The starting design is a nanobody that sits against the strands and nearby loops of the chemotaxis protein CheW from Oscillatoriales. Every structure and every change in binding described here is computed, not measured.

Target: MLMLLFYVGKERYCVGAERVVEIIPMVALRKVAQAPEWVAGLFNYRGAIVPAIDLCCLLQSRPCVSALSTRMIVVNYWDEVGGSEQLFALIAERVTETLSREAMADMSMAMSLDNPPYLGEIVTDVQGMIQILRVEELGRIYRGKYLLPKGE

Starting nanobody: DVQLQESGGGSVQAGGSLTLSCTASGLEFGVNKMGWYRQAPGKERELIATIYADGLAEYKDSVQGRFIITRDNTGDNTKSTVTLQMNRLKPEDTAVYYCNTGRPRSKRETWGQGTRVTVSS

Folding the sequences together gives this model.
Amino acid sequence: MLMLLFYVGKERYCVGAERVVEIIPMVALRKVAQAPEWVAGLFNYRGAIVPAIDLCCLLQSRPCVSALSTRMIVVNYWDEVGGSEQLFALIAERVTETLSREAMADMSMAMSLDNPPYLGEIVTDVQGMIQILRVEELGRIYRGKYLLPKGE
Amino acid sequence: DVQLQESGGGSVQAGGSLTLSCTASGLEFGVNKMGWYRQAPGKERELIATIYADGLAEYKDSVQGRFIITRDNTGDNTKSTVTLQMNRLKPEDTAVYYCNTGRPRSKRETWGQGTRVTVSS
Repeated sequence: MLMLLFYVGKERYCVGAERVVEIIPMVALRKVAQAPEWVAGLFNYRGAIVPAIDLCCLLQSRPCVSALSTRMIVVNYWDEVGGSEQLFALIAERVTETLSREAMADMSMAMSLDNPPYLGEIVTDVQGMIQILRVEELGRIYRGKYLLPKGE
Repeated sequence: DVQLQESGGGSVQAGGSLTLSCTASGLEFGVNKMGWYRQAPGKERELIATIYADGLAEYKDSVQGRFIITRDNTGDNTKSTVTLQMNRLKPEDTAVYYCNTGRPRSKRETWGQGTRVTVSS
């Protein structure tokens, strides 16, 4: 299974590459009134209105820097509640490469941490730790705040 | 299936230019960092240019400022199209040029046939 590696600050994160639709430059976002800081806004992606999540806000309580290396990772997930495929974008500060999940070593956790559901396992490679993000759980926290129930 | 295909090589006089193209098929290429490599006669294959998934590029000192790596940012995460613009070519640039991920496995079946570049004085 291939994982797409990216950065938020100096911290390394990854998502399943099979969930990635496209990596695009930052585009203009329409702000959503009364949204949490981690909801960066909405944009038109190929005719669909798609929300963007600022991972720097979500994970590090600061907006992602405005730099050429800051990108939007368009991802999909299957929304089991609505029975449909949904799109959203993740804003990250560098998107670099894919790595094989099987080549990464799992870190044993001696104790349970009370992590948000979107934080998966921590894995390692020769450069250190990588935090896996669960795309479906990220979609669920946004759906709980901003998506209406499907069509009904 | 053909996973990697390089093209655009040929013969050129010193000071000339060539544009190489690469198509790579498979999820391991589509959103991965990609690289151009070259192998001169009697030498080891060397990485000369890297392009990351976000489009940023890095170059080996010997080609910095003369070569430009670019990629197509399509919405197809199973394909990668990568280009190497080579300018002010020197006889030392004579080699077979290959594309692959920025961290290829050593197995021979993971490489394409390459494209030959010959630069004459």

Residues are numbered sequentially along each chain, not by an antibody scheme. The binder's CDR1 touches the target's hydrophobic Leu2, Leu4 and Ile23 and polar Glu97 and Thr98, while CDR2 lies along Arg94, Val95 and Thr96. Each trial swaps binder residues in the template, the best design so far.

Does Tyr52→Ile make the binder less effective?

Prediction: Yes, far less. In the template, this CDR2 tyrosine rests against the target's Thr96. Isoleucine leaves no reliable pose, suggesting that a shorter, branched side chain cannot replace the ring.

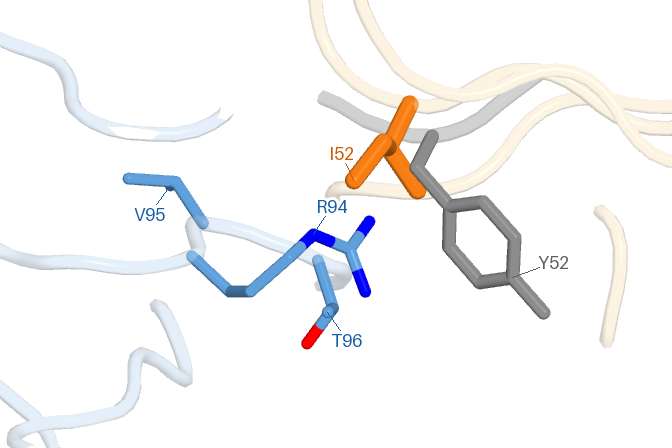
Tyr52→Ile overlaid on the template's pose near target Arg94, Val95 and Thr96, with the old side chain gray, the new orange and the target blue. In every panel, a dashed line is a polar contact in that particular model; the discussion ignores those that don't recur across predictions.

Does Asp54→Glu gain or lose affinity?

Prediction: It loses a great deal. Asp54, in CDR2, forms a salt bridge with the target's Arg94 and hydrogen bonds with Arg71 and Val95. Glutamate keeps the charge, yet its placement is uncertain; it may be too long for this network.

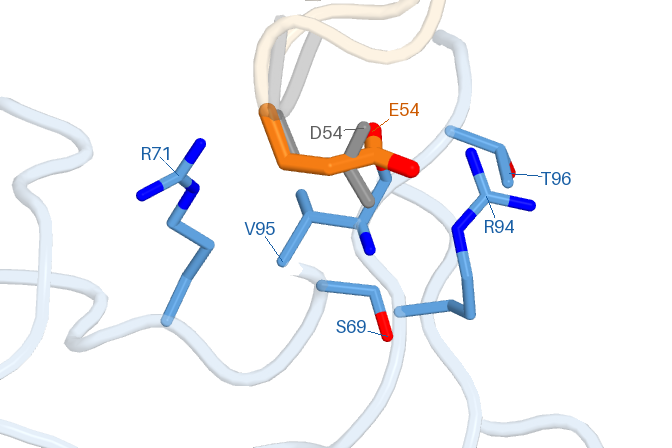
Asp54→Glu overlaid near target Arg71, Arg94 and Val95.

Which way does affinity move with Leu27→Asp/Lys33→His/Ala53→Tyr?

Prediction: Sharply downward, with no dependable pose. The swaps put charge where Leu27 meets the target's Leu2, remove the lysine paired with its Glu97, and add bulk beside its Val95 and Thr96. Any could be responsible.

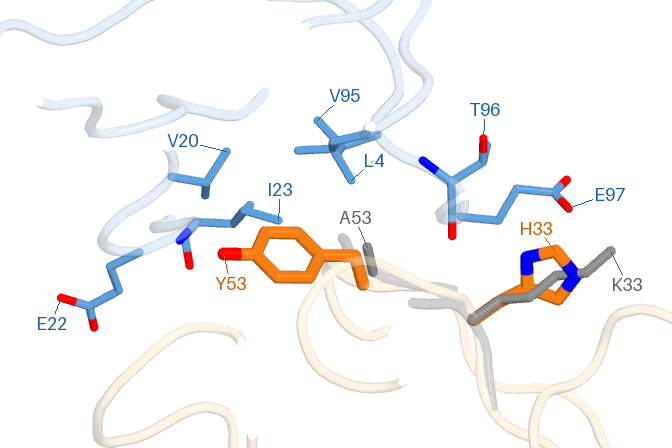
Ala53→Tyr and Lys33→His overlaid near target Ile23, Val95 and Glu97.

Is binding weakened by Lys33→Ile/Tyr52→Ile/Leu56→Ile?

Prediction: Yes, greatly, and the pose is unresolved. Isoleucine cannot form Lys33's salt bridge, and it reshapes CDR2 where Leu56 meets the target's Ser69 and Arg94. Tyr52→Ile was already costly alone, so the others cannot be judged.

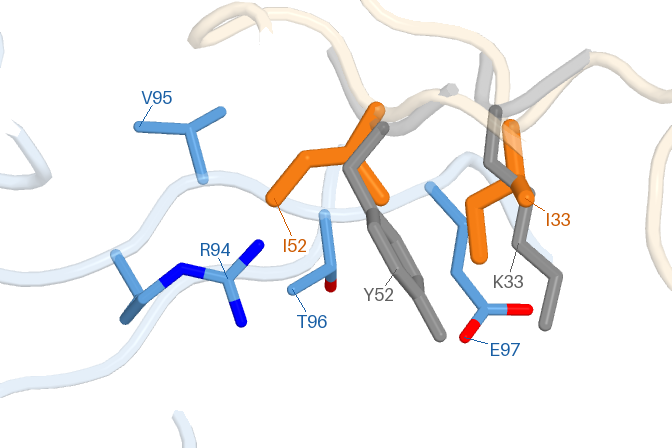
Lys33→Ile and Tyr52→Ile overlaid near target Thr96 and Glu97.

Does Glu28→Thr/Val31→Leu/Asn32→Asp gain or lose affinity against the template?

Prediction: It gains, and becomes the template. In CDR1, Thr28 settles against the target's Leu2 and Ala17, where glutamate only grazed Leu2 and Thr98. Leu31 trades target Leu4 for Val20 while keeping Ile23. Asp32 retains both hydrogen bonds to target Thr98 but leaves Glu97. Elsewhere, framework Asn77 gains a hydrogen bond to target Val21, and Leu27 loses its contact. Better hydrophobic packing may help, but no single swap can be credited.

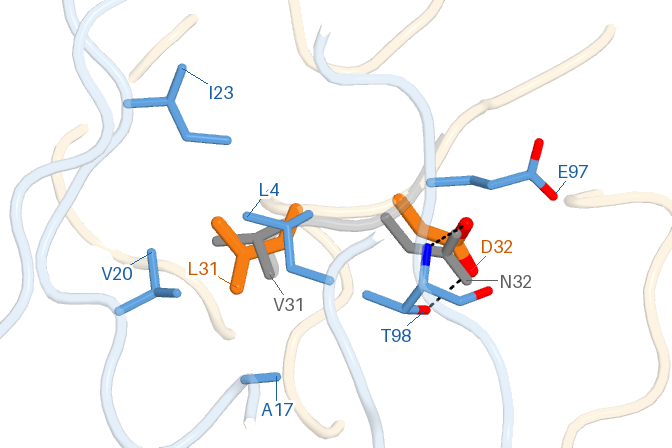
Val31→Leu and Asn32→Asp near target Val20, Ile23 and Thr98.

Where does affinity go with Tyr52→Asp/Asp54→Glu/Leu56→Ile?

Prediction: Far downward, without a credible pose. All three alter CDR2 along the target's Arg94 to Thr96. The glutamate swap, harmful alone earlier, may be explanation enough.

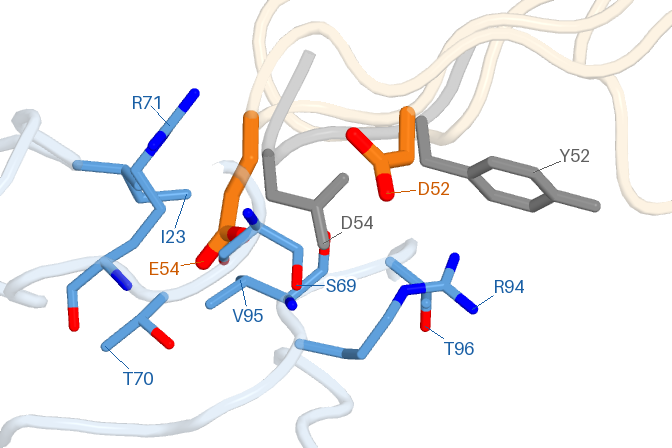
Asp54→Glu and Tyr52→Asp overlaid near target Arg71, Arg94 and Thr96.

Does Ala53→Ile make the binder less effective?

Prediction: No, more effective, and it is carried forward. Isoleucine keeps alanine's contacts with the target's Val95 and Thr96, including the backbone hydrogen bond, and reaches Ile23 and Glu97, probably filling unused space. The pose shifts: the binder's Phe29 takes over target Val20 and Ile23 from Leu31, Asp54 reaches Ser69, and Asn77 loses a hydrogen bond to Val20.

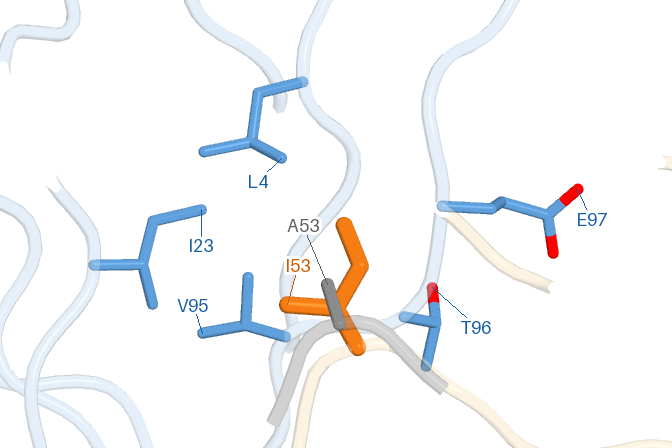
Ala53→Ile among target Ile23, Val95, Thr96 and Glu97.

Is affinity gained or lost with Phe29→Tyr?

Prediction: It is lost. This CDR1 phenylalanine nestles among the target's Leu4, Ala17, Val20 and Ile23, a patch that likely disfavors an added hydroxyl. Tyrosine lies against Thr98 instead, and Arg103 in the binder's CDR3 loses its hydrogen bond to that residue.

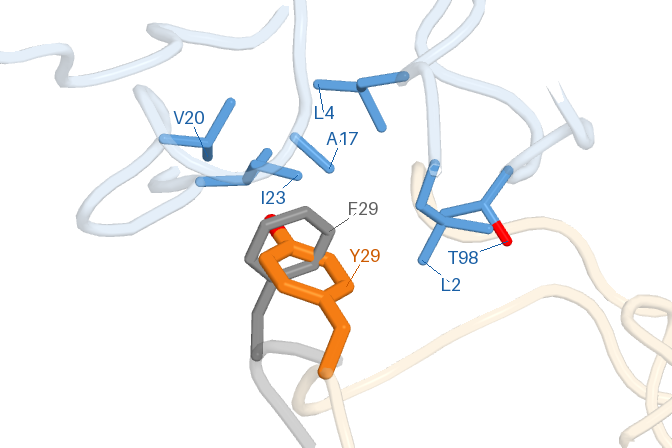
Phe29→Tyr with target Leu4, Val20, Ile23 and Thr98.

Which direction does affinity take with Asp54→Ala?

Prediction: Steeply downward, and the binder cannot be placed reliably. Alanine offers neither the salt bridge to the target's Arg94 nor a side-chain hydrogen bond to Val95, so the carboxylate appears to anchor CDR2.

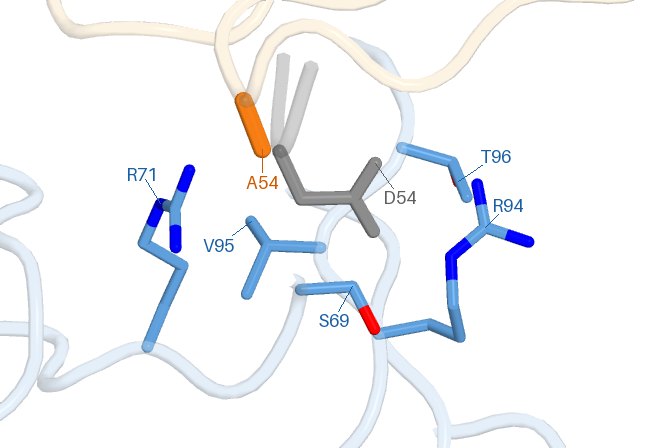
Asp54→Ala overlaid near target Arg71, Arg94 and Val95.

Does Asp54→Glu weaken binding in the present template?

Prediction: Yes, greatly. This time glutamate holds a pose, keeping the salt bridge to the target's Arg94 and most other contacts. However, the side-chain hydrogen bond to Val95's backbone disappears, and the binder's Leu56 leaves target Ser69. Length seems to matter as well as charge.

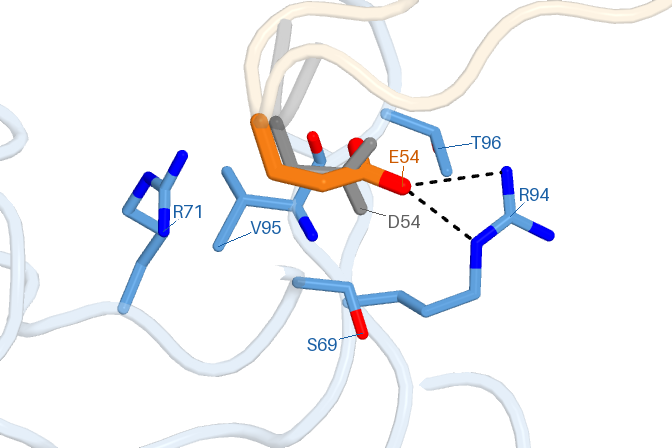
Asp54→Glu beside target Ser69, Arg94 and Val95.

Does Tyr52→Leu/Ile53→Gly/Asp54→Glu gain or lose affinity?

Prediction: It loses heavily, and no trustworthy pose emerges. Leucine replaces the ring on the target's Thr96, and glycine removes the side chain reaching Ile23. Their effects cannot be separated from that of the costly glutamate.

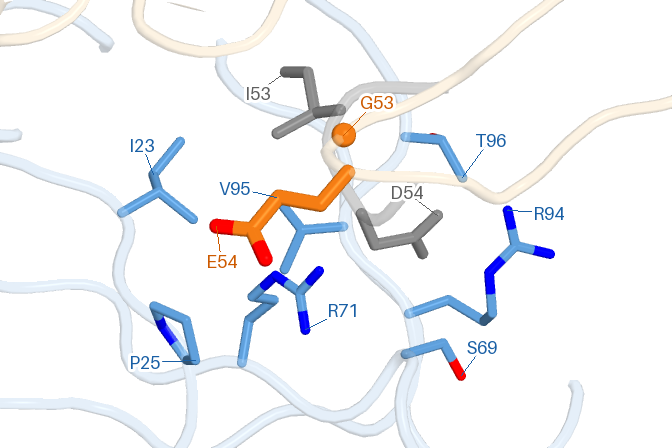
Asp54→Glu and Ile53→Gly overlaid near target Ile23, Arg94 and Val95.

Which way does Phe29→Arg move affinity?

Prediction: Far downward. Arginine hydrogen-bonds to the backbone of the target's Val20 but gives up the ring's packing. The binder's Arg103 exchanges its bond to target Thr98 for a salt bridge with Glu97. These polar contacts apparently cannot repay the lost hydrophobic burial.

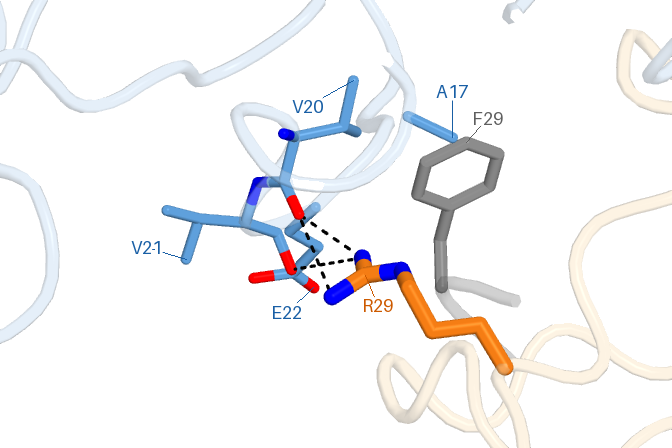
Phe29→Arg near target Ala17 and Val20, with the old binder laid onto the new pose.

Is the binder less effective with Thr28→Pro/Tyr52→Phe/Asp54→Ala?

Prediction: Yes, much less, and its position is uncertain. Thr28 now only brushes the target's Leu2 and Ala17, and phenylalanine preserves the ring at 52. Asp54→Ala was damaging alone and could account for the result.

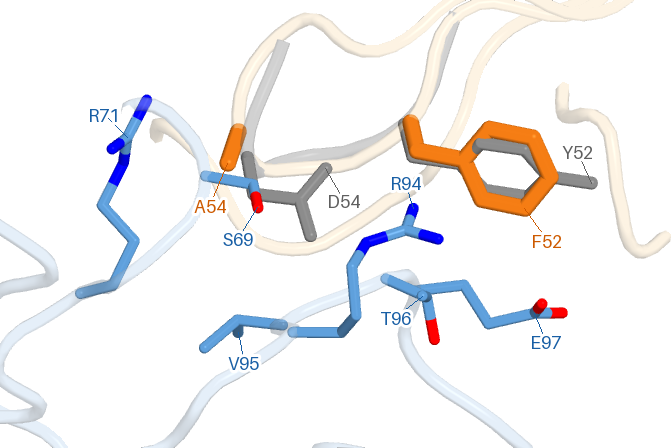
Asp54→Ala and Tyr52→Phe overlaid near target Arg94, Val95 and Thr96.

Does the Lys33→His/Asp54→Gly/Gly55→Asp variant gain or lose affinity?

Prediction: It loses greatly, with no convincing pose. The residues forming salt bridges to the target's Glu97 and Arg94 both go. An aspartate one position along, where glycine skimmed target Arg71, does not rescue this combination.

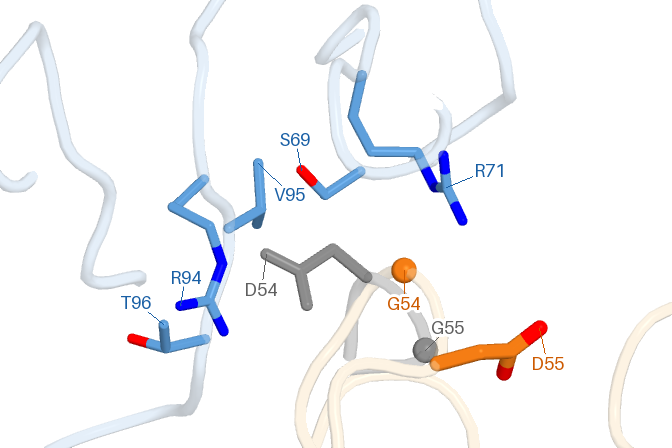
Asp54→Gly and Gly55→Asp overlaid near target Arg71 and Arg94.

Where does Lys33→Glu take affinity?

Prediction: Sharply downward. This CDR1 residue still lies against the target's Glu97, but two negative charges now meet where there was a salt bridge. Repulsion replacing attraction is the likely cause.

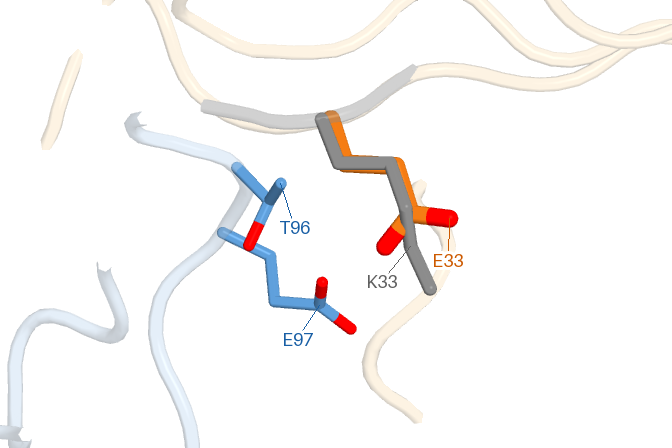
Lys33→Glu beside target Thr96 and Glu97.

Does Asp32→Tyr/Tyr52→Ile/Asp54→Arg make the binder less effective?

Prediction: Yes, far less, and the pose is unresolved. Tyrosine replaces the aspartate bonded to the target's Thr98, the ring at 52 goes, and arginine brings positive charge toward target Arg71 and Arg94. Each may contribute.

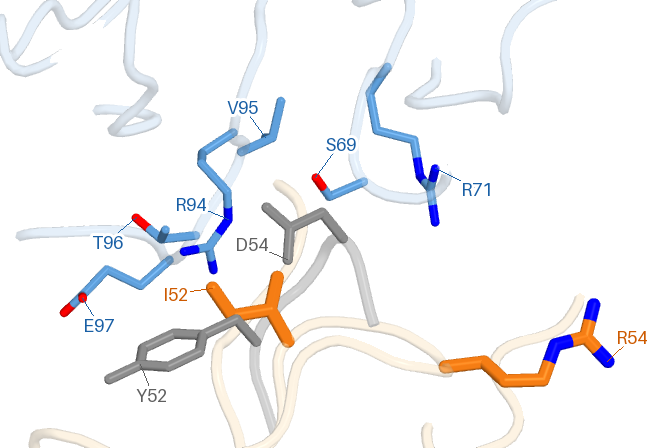
Asp54→Arg and Tyr52→Ile overlaid near target Arg71, Arg94 and Thr96.

The best design carries Glu28→Thr/Val31→Leu/Asn32→Asp/Ala53→Ile. It is predicted to bind far better than the start, with a confidently modelled interface.

Final nanobody: DVQLQESGGGSVQAGGSLTLSCTASGLTFGLDKMGWYRQAPGKERELIATIYIDGLAEYKDSVQGRFIITRDNTGDNTKSTVTLQMNRLKPEDTAVYYCNTGRPRSKRETWGQGTRVTVSS

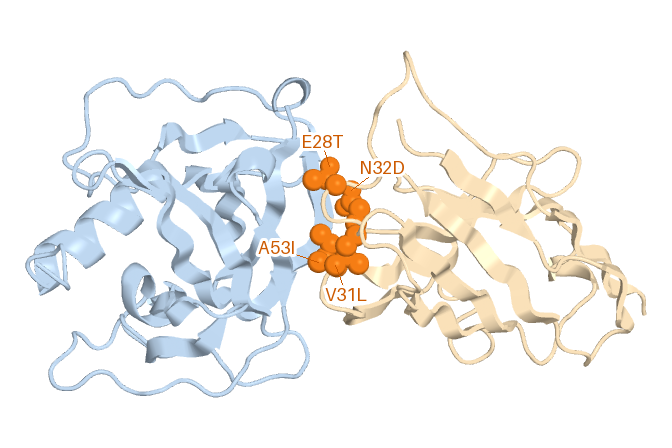
The final complex, with the target pale blue, the binder pale orange and the changed side chains as orange spheres.

The predictions favor a binder that combines hydrophobic packing with precisely placed charges. Phe29 covers the target's Leu4, Ala17, Val20 and Ile23, while Ile53 fits against Ile23 and Val95 and pairs its backbone with Thr96. The binder needs a short acid at 54 for the target's Arg94 and Val95, and a positive lysine at 33 for Glu97. Its Tyr52 is preferred over isoleucine against target Thr96. Binder Asp32 and Arg103 hydrogen-bond to target Thr98, and Leu56 rests on Ser69 and Arg94, though none of these three was tested alone.

The same predictions argue against a hydroxyl or positive charge at binder position 29, an acid at 33, and lengthening or removing the carboxylate side chain at 54.